# Designing a minibinder against a Barstar family protein

The binder covers a helical surface on its target, a Barstar family protein from Acidobacteriota. Acidic side chains, mostly glutamates, run along this surface beside a few hydrophobic residues and an arginine.

Target sequence: MSVTLEQIVARLEDPETPVVWLDPSAPTDIWLGLPGSLRQRGYWVLDLDLDKPIMDAEALFERFAQVAPLPEYFRHTLPSLRDSLLSLPNDAEKGWVVIFRQPEALRQNDEAAFEDFLEILEFVHESKYEIHRRVFKLVVRD

Starting binder sequence: SLDEARKTLILFQLTAKYWTKKVAKAERKAAEKGGPNEDDKVKITTFTDEAATFAALTIVAKPVVAEEAKREGVPN

Backbone model:
Amino acid sequence: MSVTLEQIVARLEDPETPVVWLDPSAPTDIWLGLPGSLRQRGYWVLDLDLDKPIMDAEALFERFAQVAPLPEYFRHTLPSLRDSLLSLPNDAEKGWVVIFRQPEALRQNDEAAFEDFLEILEFVHESKYEIHRRVFKLVVRD
Amino acid sequence: SLDEARKTLILFQLTAKYWTKKVAKAERKAAEKGGPNEDDKVKITTFTDEAATFAALTIVAKPVVAEEAKREGVPN
């Protein structure tokens, strides 16, 4: 049974679930429609899936700098990414969603960086939710 | 302000929690391979120092919240 956009949105609206893992079988049209649907529902969206796979932490930093309004002090380190994401505005109706459809290159090539990245996103979500009642969620293909 | 003091306290508490979890993970990974090597020891020390720093900041922040609450006539 395939996942629907409504099921994905329902899981994103659960504040207890900072990371939403989607089945690899999820249809391409669901993934293509996801950013627009989330924006219509009050989320600001950071879509990491551009033309090149993210192979390591440096590529991850470069991709975030391309798609997110990171502060001028952002440096290409995991602690700086954590602090920069925490600093992102809390004005969106519901918060932020990061979409990472193709995590496997990073996961296979730099598993430690991928794990540290997940820990950072969970911390940012918990912080923004506890302080501002805004989410910071990740949607990632399992 | 009281609002700012409360937000700072929450952030210090969550940051201390974040580093404490990283210490626990590093210790588990080292134990799984028979004990920490030199790189593991540096990581564990670094993460422990960070956890201690934010635990100390939490301790300092609590009376600031209490003083701000008292000044504004509201509970902590």
């Amino acid at each position: 049974m395939s996942v629907t956009l409504e099921q994905i949105v329902a899981r994103l609206e659960d504040p207890e679930t900072p990371v939403v893992w989607l089945d690899p079988s999820a249809p391409t049209d669901i993934w293509l429609g996801l950013p627009g649907s989330l924006r219509q529902r009050g989320y600001w969206v950071l879509d990491l899936d551009l033309d090149k796979p993210i192979m390591d932490a440096e590529a991850l930093f470069e991709r975030f700098a391309q798609v997110a309004p990171l502060p001028e002090y952002f440096r290409h380190t995991l602690p700086s990414l954590r602090d920069s994401l925490l600093s992102l505005p809390n004005d969106a109706e519901k918060g932020w969603v990061v979409i990472f459809r193709q995590p496997e290159a990073l996961r296979q090539n730099d598993e430690a960086a991928f794990e540290d990245f997940l820990e950072i996103l969970e911390f940012v979500h918990e912080s923004k939710y506890e302080i501002h009642r805004r989410v910071f969620k990740l949607v990632v293909r399992d | 302000s009281l609002d700012e003091a409360r937000k700072t306290l929450i952030l210090f508490q969550l940051t201390a929690k974040y580093w404490t979890k990283k210490v626990a993970k590093a210790e588990r990974k080292a134990a799984e391979k028979g004990g920490p090597n030199e790189d593991d020891k540096v990581k564990i020390t670094t993460f422990t120092d960070e956890a201690a720093t934010f635990a100390a900041l939490t301790i300092v922040a609590k009376p600031v919240v209490a003083e701000e609450a008292k000044r504004e006539g509201v509970p902590n």

The binder has 76 residues and meets the target mainly through its first helix; every higher residue number below belongs to the target. All structures and binding effects here are computed, not measured. Each candidate is made from the running best and compared with it.

1. What does T15F do to the binder's predicted affinity? Nothing meaningful. The binder's Thr15 rests against the target's Phe123, while phenylalanine also reaches Arg82 and Leu86. The wider contact brings no clear benefit, so the starting design remains the running best.

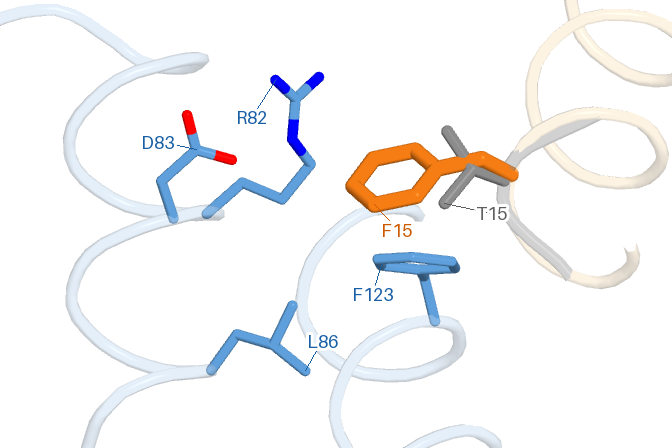
T15F is shown near Arg82, Asp83, Leu86 and Phe123, with the old side chain gray, the new one orange and the target's residues blue. In every panel, a dashed line is a polar contact in that particular model; a bond that most other predictions lack is treated as absent in the text.

2. Is a candidate with W19F, K22M and K25M worth synthesizing for tighter binding? Likely yes: it is predicted to bind better. The methionines give up the lysines' salt bridges but lie against the same target residues, Met22 at Asp116 and Glu119, and Met25 at Glu115 and Glu119. Phe19, like the tryptophan, only grazes the target's Arg82. Elsewhere, the binder's Tyr18 gains contact with Ile120, and salt bridges form from Lys21 to Glu119 and from Lys43, on the second helix, to Asp116. Closer packing with relocated charge pairs may explain the gain, though no single change can be credited. All three carry forward.

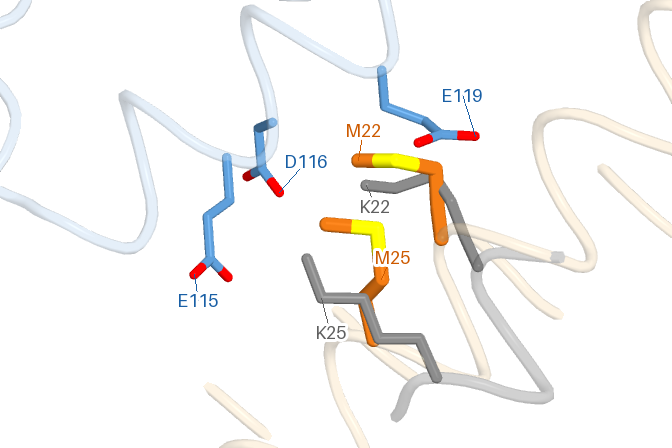
K22M and K25M are shown with the target's Glu115, Asp116 and Glu119.

3. Would I10A, M22H and K43H together mature affinity? No, predicted affinity erodes sharply. In the running best, Ile10 touches the target's Ile131, Met22 meets Asp116 and Glu119, and Lys43 pairs with Asp116. The candidate cannot be placed reliably on the target. Alanine's smaller surface and histidine's mostly neutral, rigid ring could each contribute.

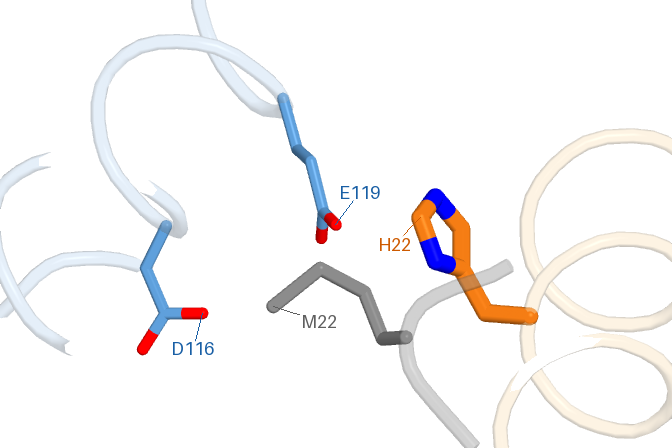
M22H is shown with the target's Asp116 and Glu119.

4. What do K7H, T15N and K29F do to predicted affinity? They lower it greatly. The binder's Lys7 and Thr15 ordinarily contact Ile131 and Phe123 respectively, and Lys29 forms a salt bridge with Glu115. Phenylalanine cannot make that bridge, but the candidate's position is uncertain and the loss cannot be assigned to one change.

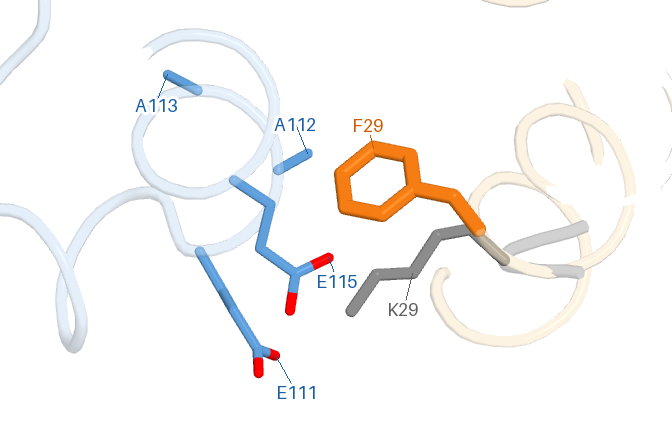
K29F, laid onto the earlier design's pose, appears beside the target's Glu111, Ala112, Ala113 and Glu115.

5. Is the Y18V candidate worth making for tighter binding? No, it is predicted to bind far worse. The binder's Tyr18 lies against the target's Arg82, Glu119, Ile120 and Phe123, and with valine no dependable bound arrangement emerges. A short, branched side chain probably cannot span this patch as the aromatic ring does.

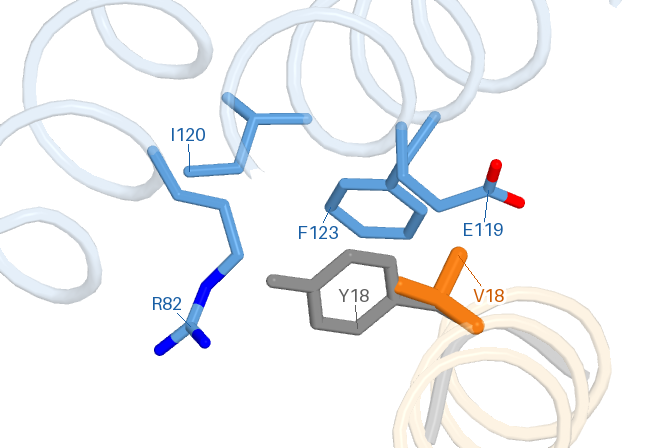
Y18V, laid onto the earlier pose, appears with the target's Arg82, Glu119, Ile120 and Phe123.

6. Would F19H count as an affinity-maturing change? No, computed affinity stays flat. Histidine makes a hydrogen bond to the target's Arg82, which Phe19 only brushes. That bond may merely replace bonds to water, and the running best keeps Phe19.

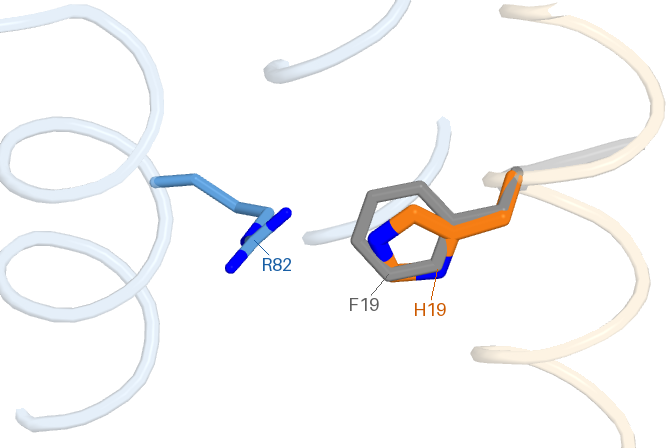
F19H is shown with the target's Arg82.

7. How do L14E, Y18V and F19L affect affinity? The prediction drops steeply, with no trustworthy placement of the binder. Before the changes, its Leu14 contacts the target's Phe123, Glu126, Ser127 and Glu130, Tyr18 covers the patch around Ile120, and Phe19 skims Arg82. Glutamate at 14 could be repelled by the nearby acids, but Y18V alone already causes a large loss.

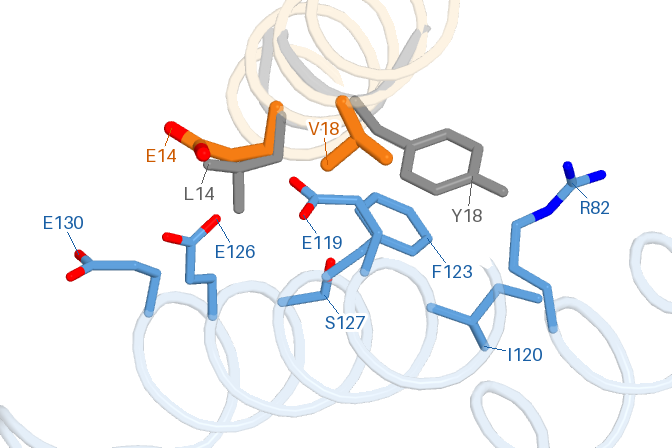
Y18V and L14E, overlaid on the earlier pose, appear with target residues including Arg82, Phe123, Glu126 and Glu130.

8. Does L14I merit synthesis if the goal is tighter binding? Probably not; modelled binding looks unchanged. Isoleucine keeps leucine's contacts with the target's Phe123, Glu126 and Glu130 but loses Ser127, and the binder's Thr15 parts from Phe123. The site seems to accept either hydrophobic shape. Leu14 stays.

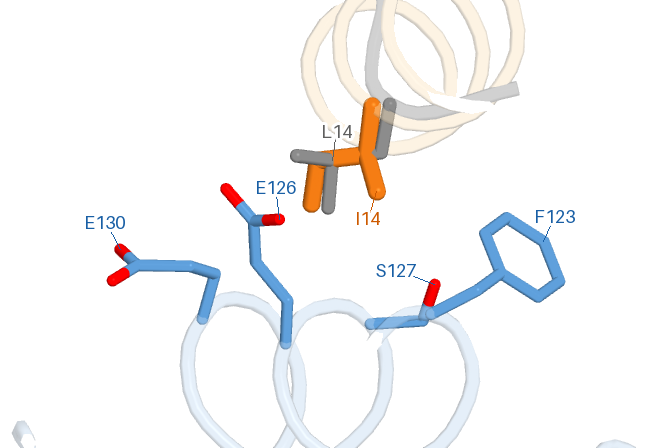
L14I is shown with the target's Phe123, Glu126, Ser127 and Glu130.

9. Would K7A, I10V and K21D be considered affinity-maturing? No, they erode predicted affinity. Val10 retains isoleucine's contact with the target's Ile131, while Ala7 keeps little of lysine's. The binder's Lys21 forms salt bridges with Glu119 and Glu122, whereas aspartate puts a negative charge close to Glu119. Repulsion is a plausible cause, though this candidate does not isolate it.

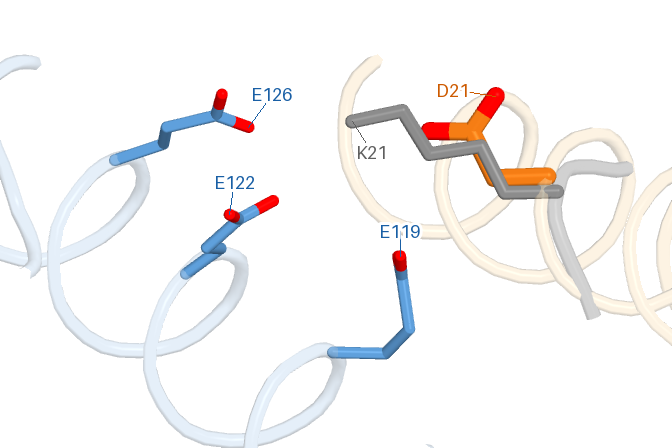
K21D is shown with the target's Glu119, Glu122 and Glu126.

10. What happens to affinity with L14M, M22N and K29L? It is predicted to fall a long way. The changes replace the binder's Leu14 beside Phe123, Met22 beside Asp116 and Glu119, and Lys29, the charge partner of Glu115. Losing that charge pair may matter, but the complex is too uncertain for new contacts to explain the result.

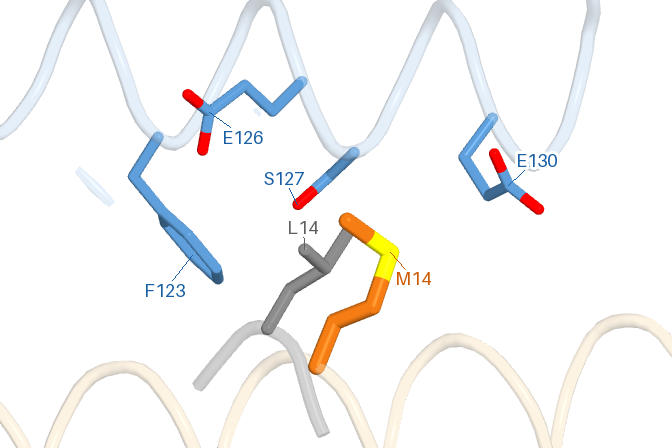
L14M is shown with the target's Phe123, Glu126, Ser127 and Glu130.

11. Is Y18G worth synthesizing to tighten binding? No, it is expected to bind much worse, and its place on the target is unresolved. Glycine removes the whole side chain that meets the target's Arg82, Glu119, Ile120 and Phe123, and may also loosen the helix. Together with Y18V, this suggests that the interface depends on a large side chain here.

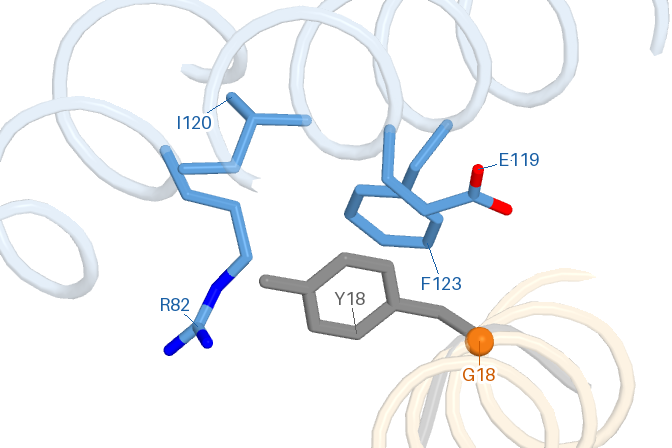
Y18G, overlaid on the earlier pose, appears with the target's Arg82, Glu119, Ile120 and Phe123.

12. Does K21N mature affinity? No, computed affinity declines. Asparagine touches the target's Glu119 and hydrogen-bonds to it, but lysine's salt bridges to Glu119 and Glu122 disappear, as does the contact between the binder's Thr15 and Phe123. A neutral hydrogen bond seems a poor substitute for positive charge, consistent with the candidate containing K21D.

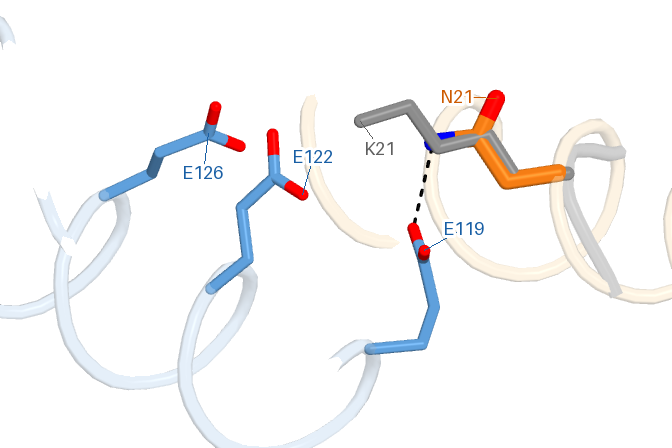
K21N is shown with the target's Glu119, Glu122 and Glu126.

13. What does M25L do to affinity? Predicted affinity holds steady. Methionine lies along the target's Glu115 and Glu119, while leucine reaches only Glu115. The Glu119 contact appears dispensable at this position, and Met25 is retained.

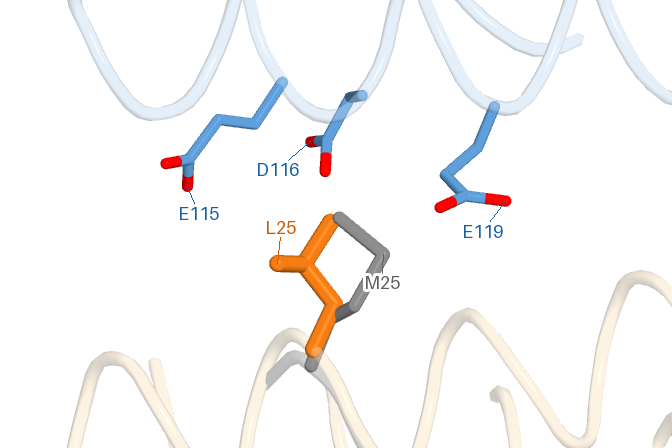
M25L is shown with the target's Glu115, Asp116 and Glu119.

14. Is the I10F candidate worth making for stronger binding? No, its predicted binding is far weaker. The binder's Ile10 sits against the target's Ile131, and the phenylalanine version finds no reliable fit. Both side chains are hydrophobic, so the ring's bulk or shape is the likelier problem.

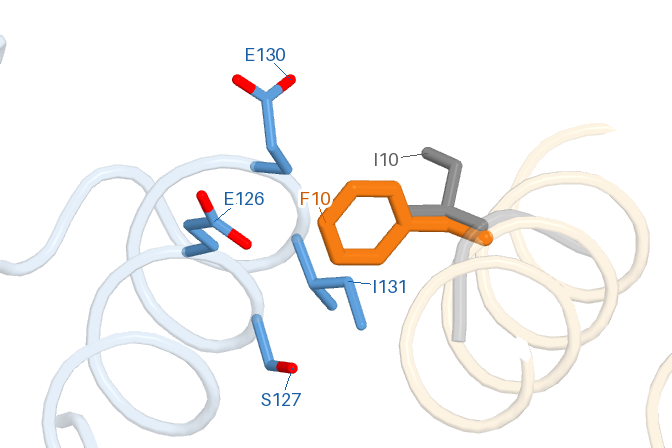
I10F, laid onto the earlier pose, appears with the target's Glu126, Ser127, Glu130 and Ile131.

15. Would K29R be an affinity-maturing change? Yes, it improves predicted affinity. Arginine preserves lysine's salt bridge with the target's Glu115, adds a bridge to Asp116 and leans against Ala112. The binder's Met25 also gains contact with Asp116. Arginine's longer reach and broad charged tip probably let it engage the neighboring acids together. This candidate becomes the running best.

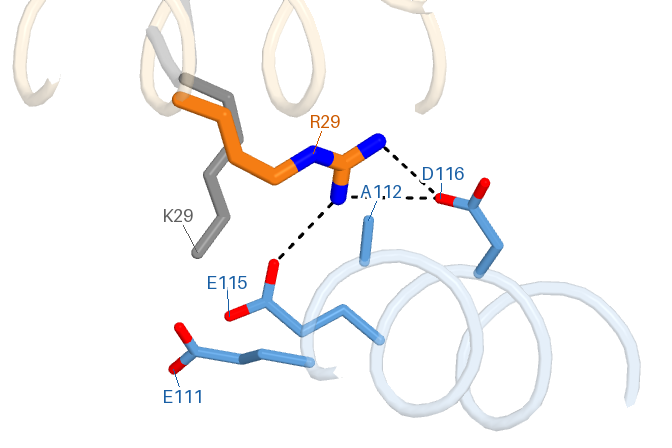
K29R is shown with the target's Glu111, Ala112, Glu115 and Asp116.

16. What do K17R, F19Y and M22F do to modelled affinity? They lower it greatly. Arg17 keeps lysine's bridge to the target's Glu126, Tyr19 turns a faint contact with Arg82 into packing and a hydrogen bond, and Phe22 adds Ile120 to methionine's contacts with Asp116 and Glu119. Elsewhere, the binder's Thr15 loses Phe123, Lys21 loses its bridge to Glu122, and Met25 loses Asp116. The larger side chains may shift the helix, but the contacts do not fully explain so large a drop.

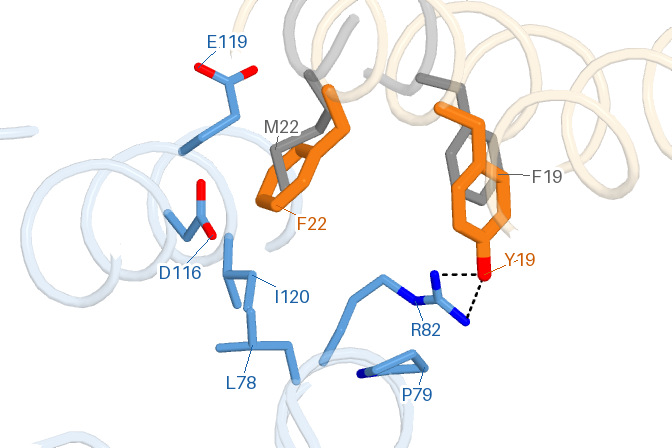
M22F and F19Y are shown with target residues including Arg82, Asp116, Glu119 and Ile120.

17. Is K21R worth synthesizing for tighter binding? Probably not; predicted binding is about the same. Arginine keeps lysine's packing and salt bridge with the target's Glu119 and exchanges Glu122 for Glu126 as a charge partner. Either positive side chain seems to serve, and Lys21 stays.

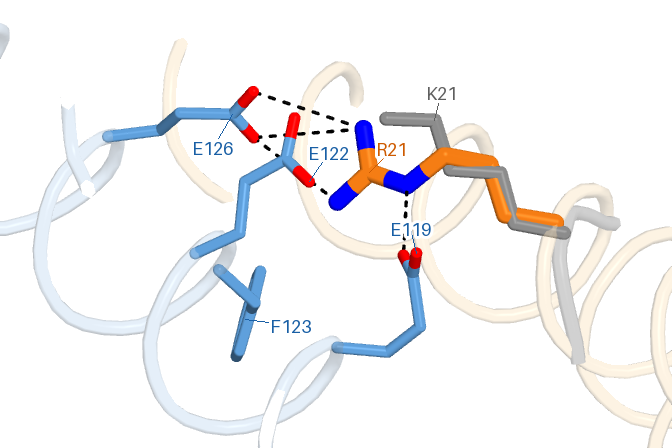
K21R is shown with the target's Glu119, Glu122, Phe123 and Glu126.

The best design overall is candidate 15, which carries W19F, K22M, K25M and K29R. It is predicted to bind far better than the starting design, and its interface is modelled with confidence.

Final binder sequence: SLDEARKTLILFQLTAKYFTKMVAMAERRAAEKGGPNEDDKVKITTFTDEAATFAALTIVAKPVVAEEAKREGVPN

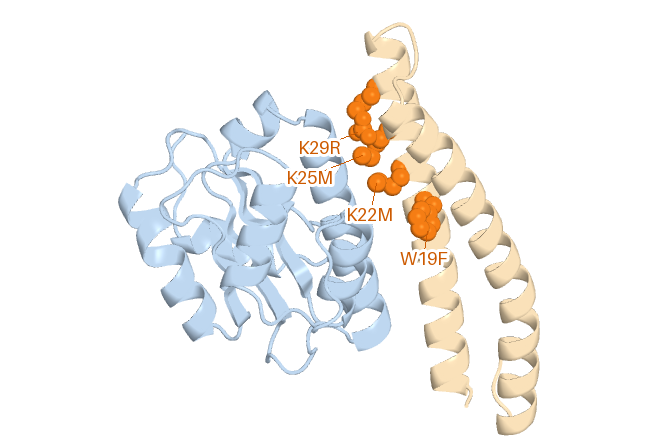
The whole final complex shows the target in pale blue, the binder in pale orange and the side chains that differ from the start as orange spheres.

Against this target, the predictions favor a helix with a closely fitted, largely hydrophobic face. The binder's Tyr18 anchors it against the target's Arg82, Glu119, Ile120 and Phe123. Isoleucine suits position 10 beside Ile131, and either leucine or isoleucine suits position 14 beside Phe123. Methionines at 22 and 25 are favored as part of a joint change with Phe19, with leucine at 25 or histidine at 19 doing about as well.

Around that face, the predictions favor positive charge toward the target's acids: lysine or arginine at binder position 21, and arginine at 29. The binder's Lys17, Arg28 and Lys43 add salt bridges to Glu126, Glu115 and Asp116 respectively, though none is tested alone. The predictions argue against shrinking Tyr18, putting phenylalanine at 10 or removing the positive charge at 21, and they show no clear reward for extra contact with the target's Arg82 from positions 15 or 19.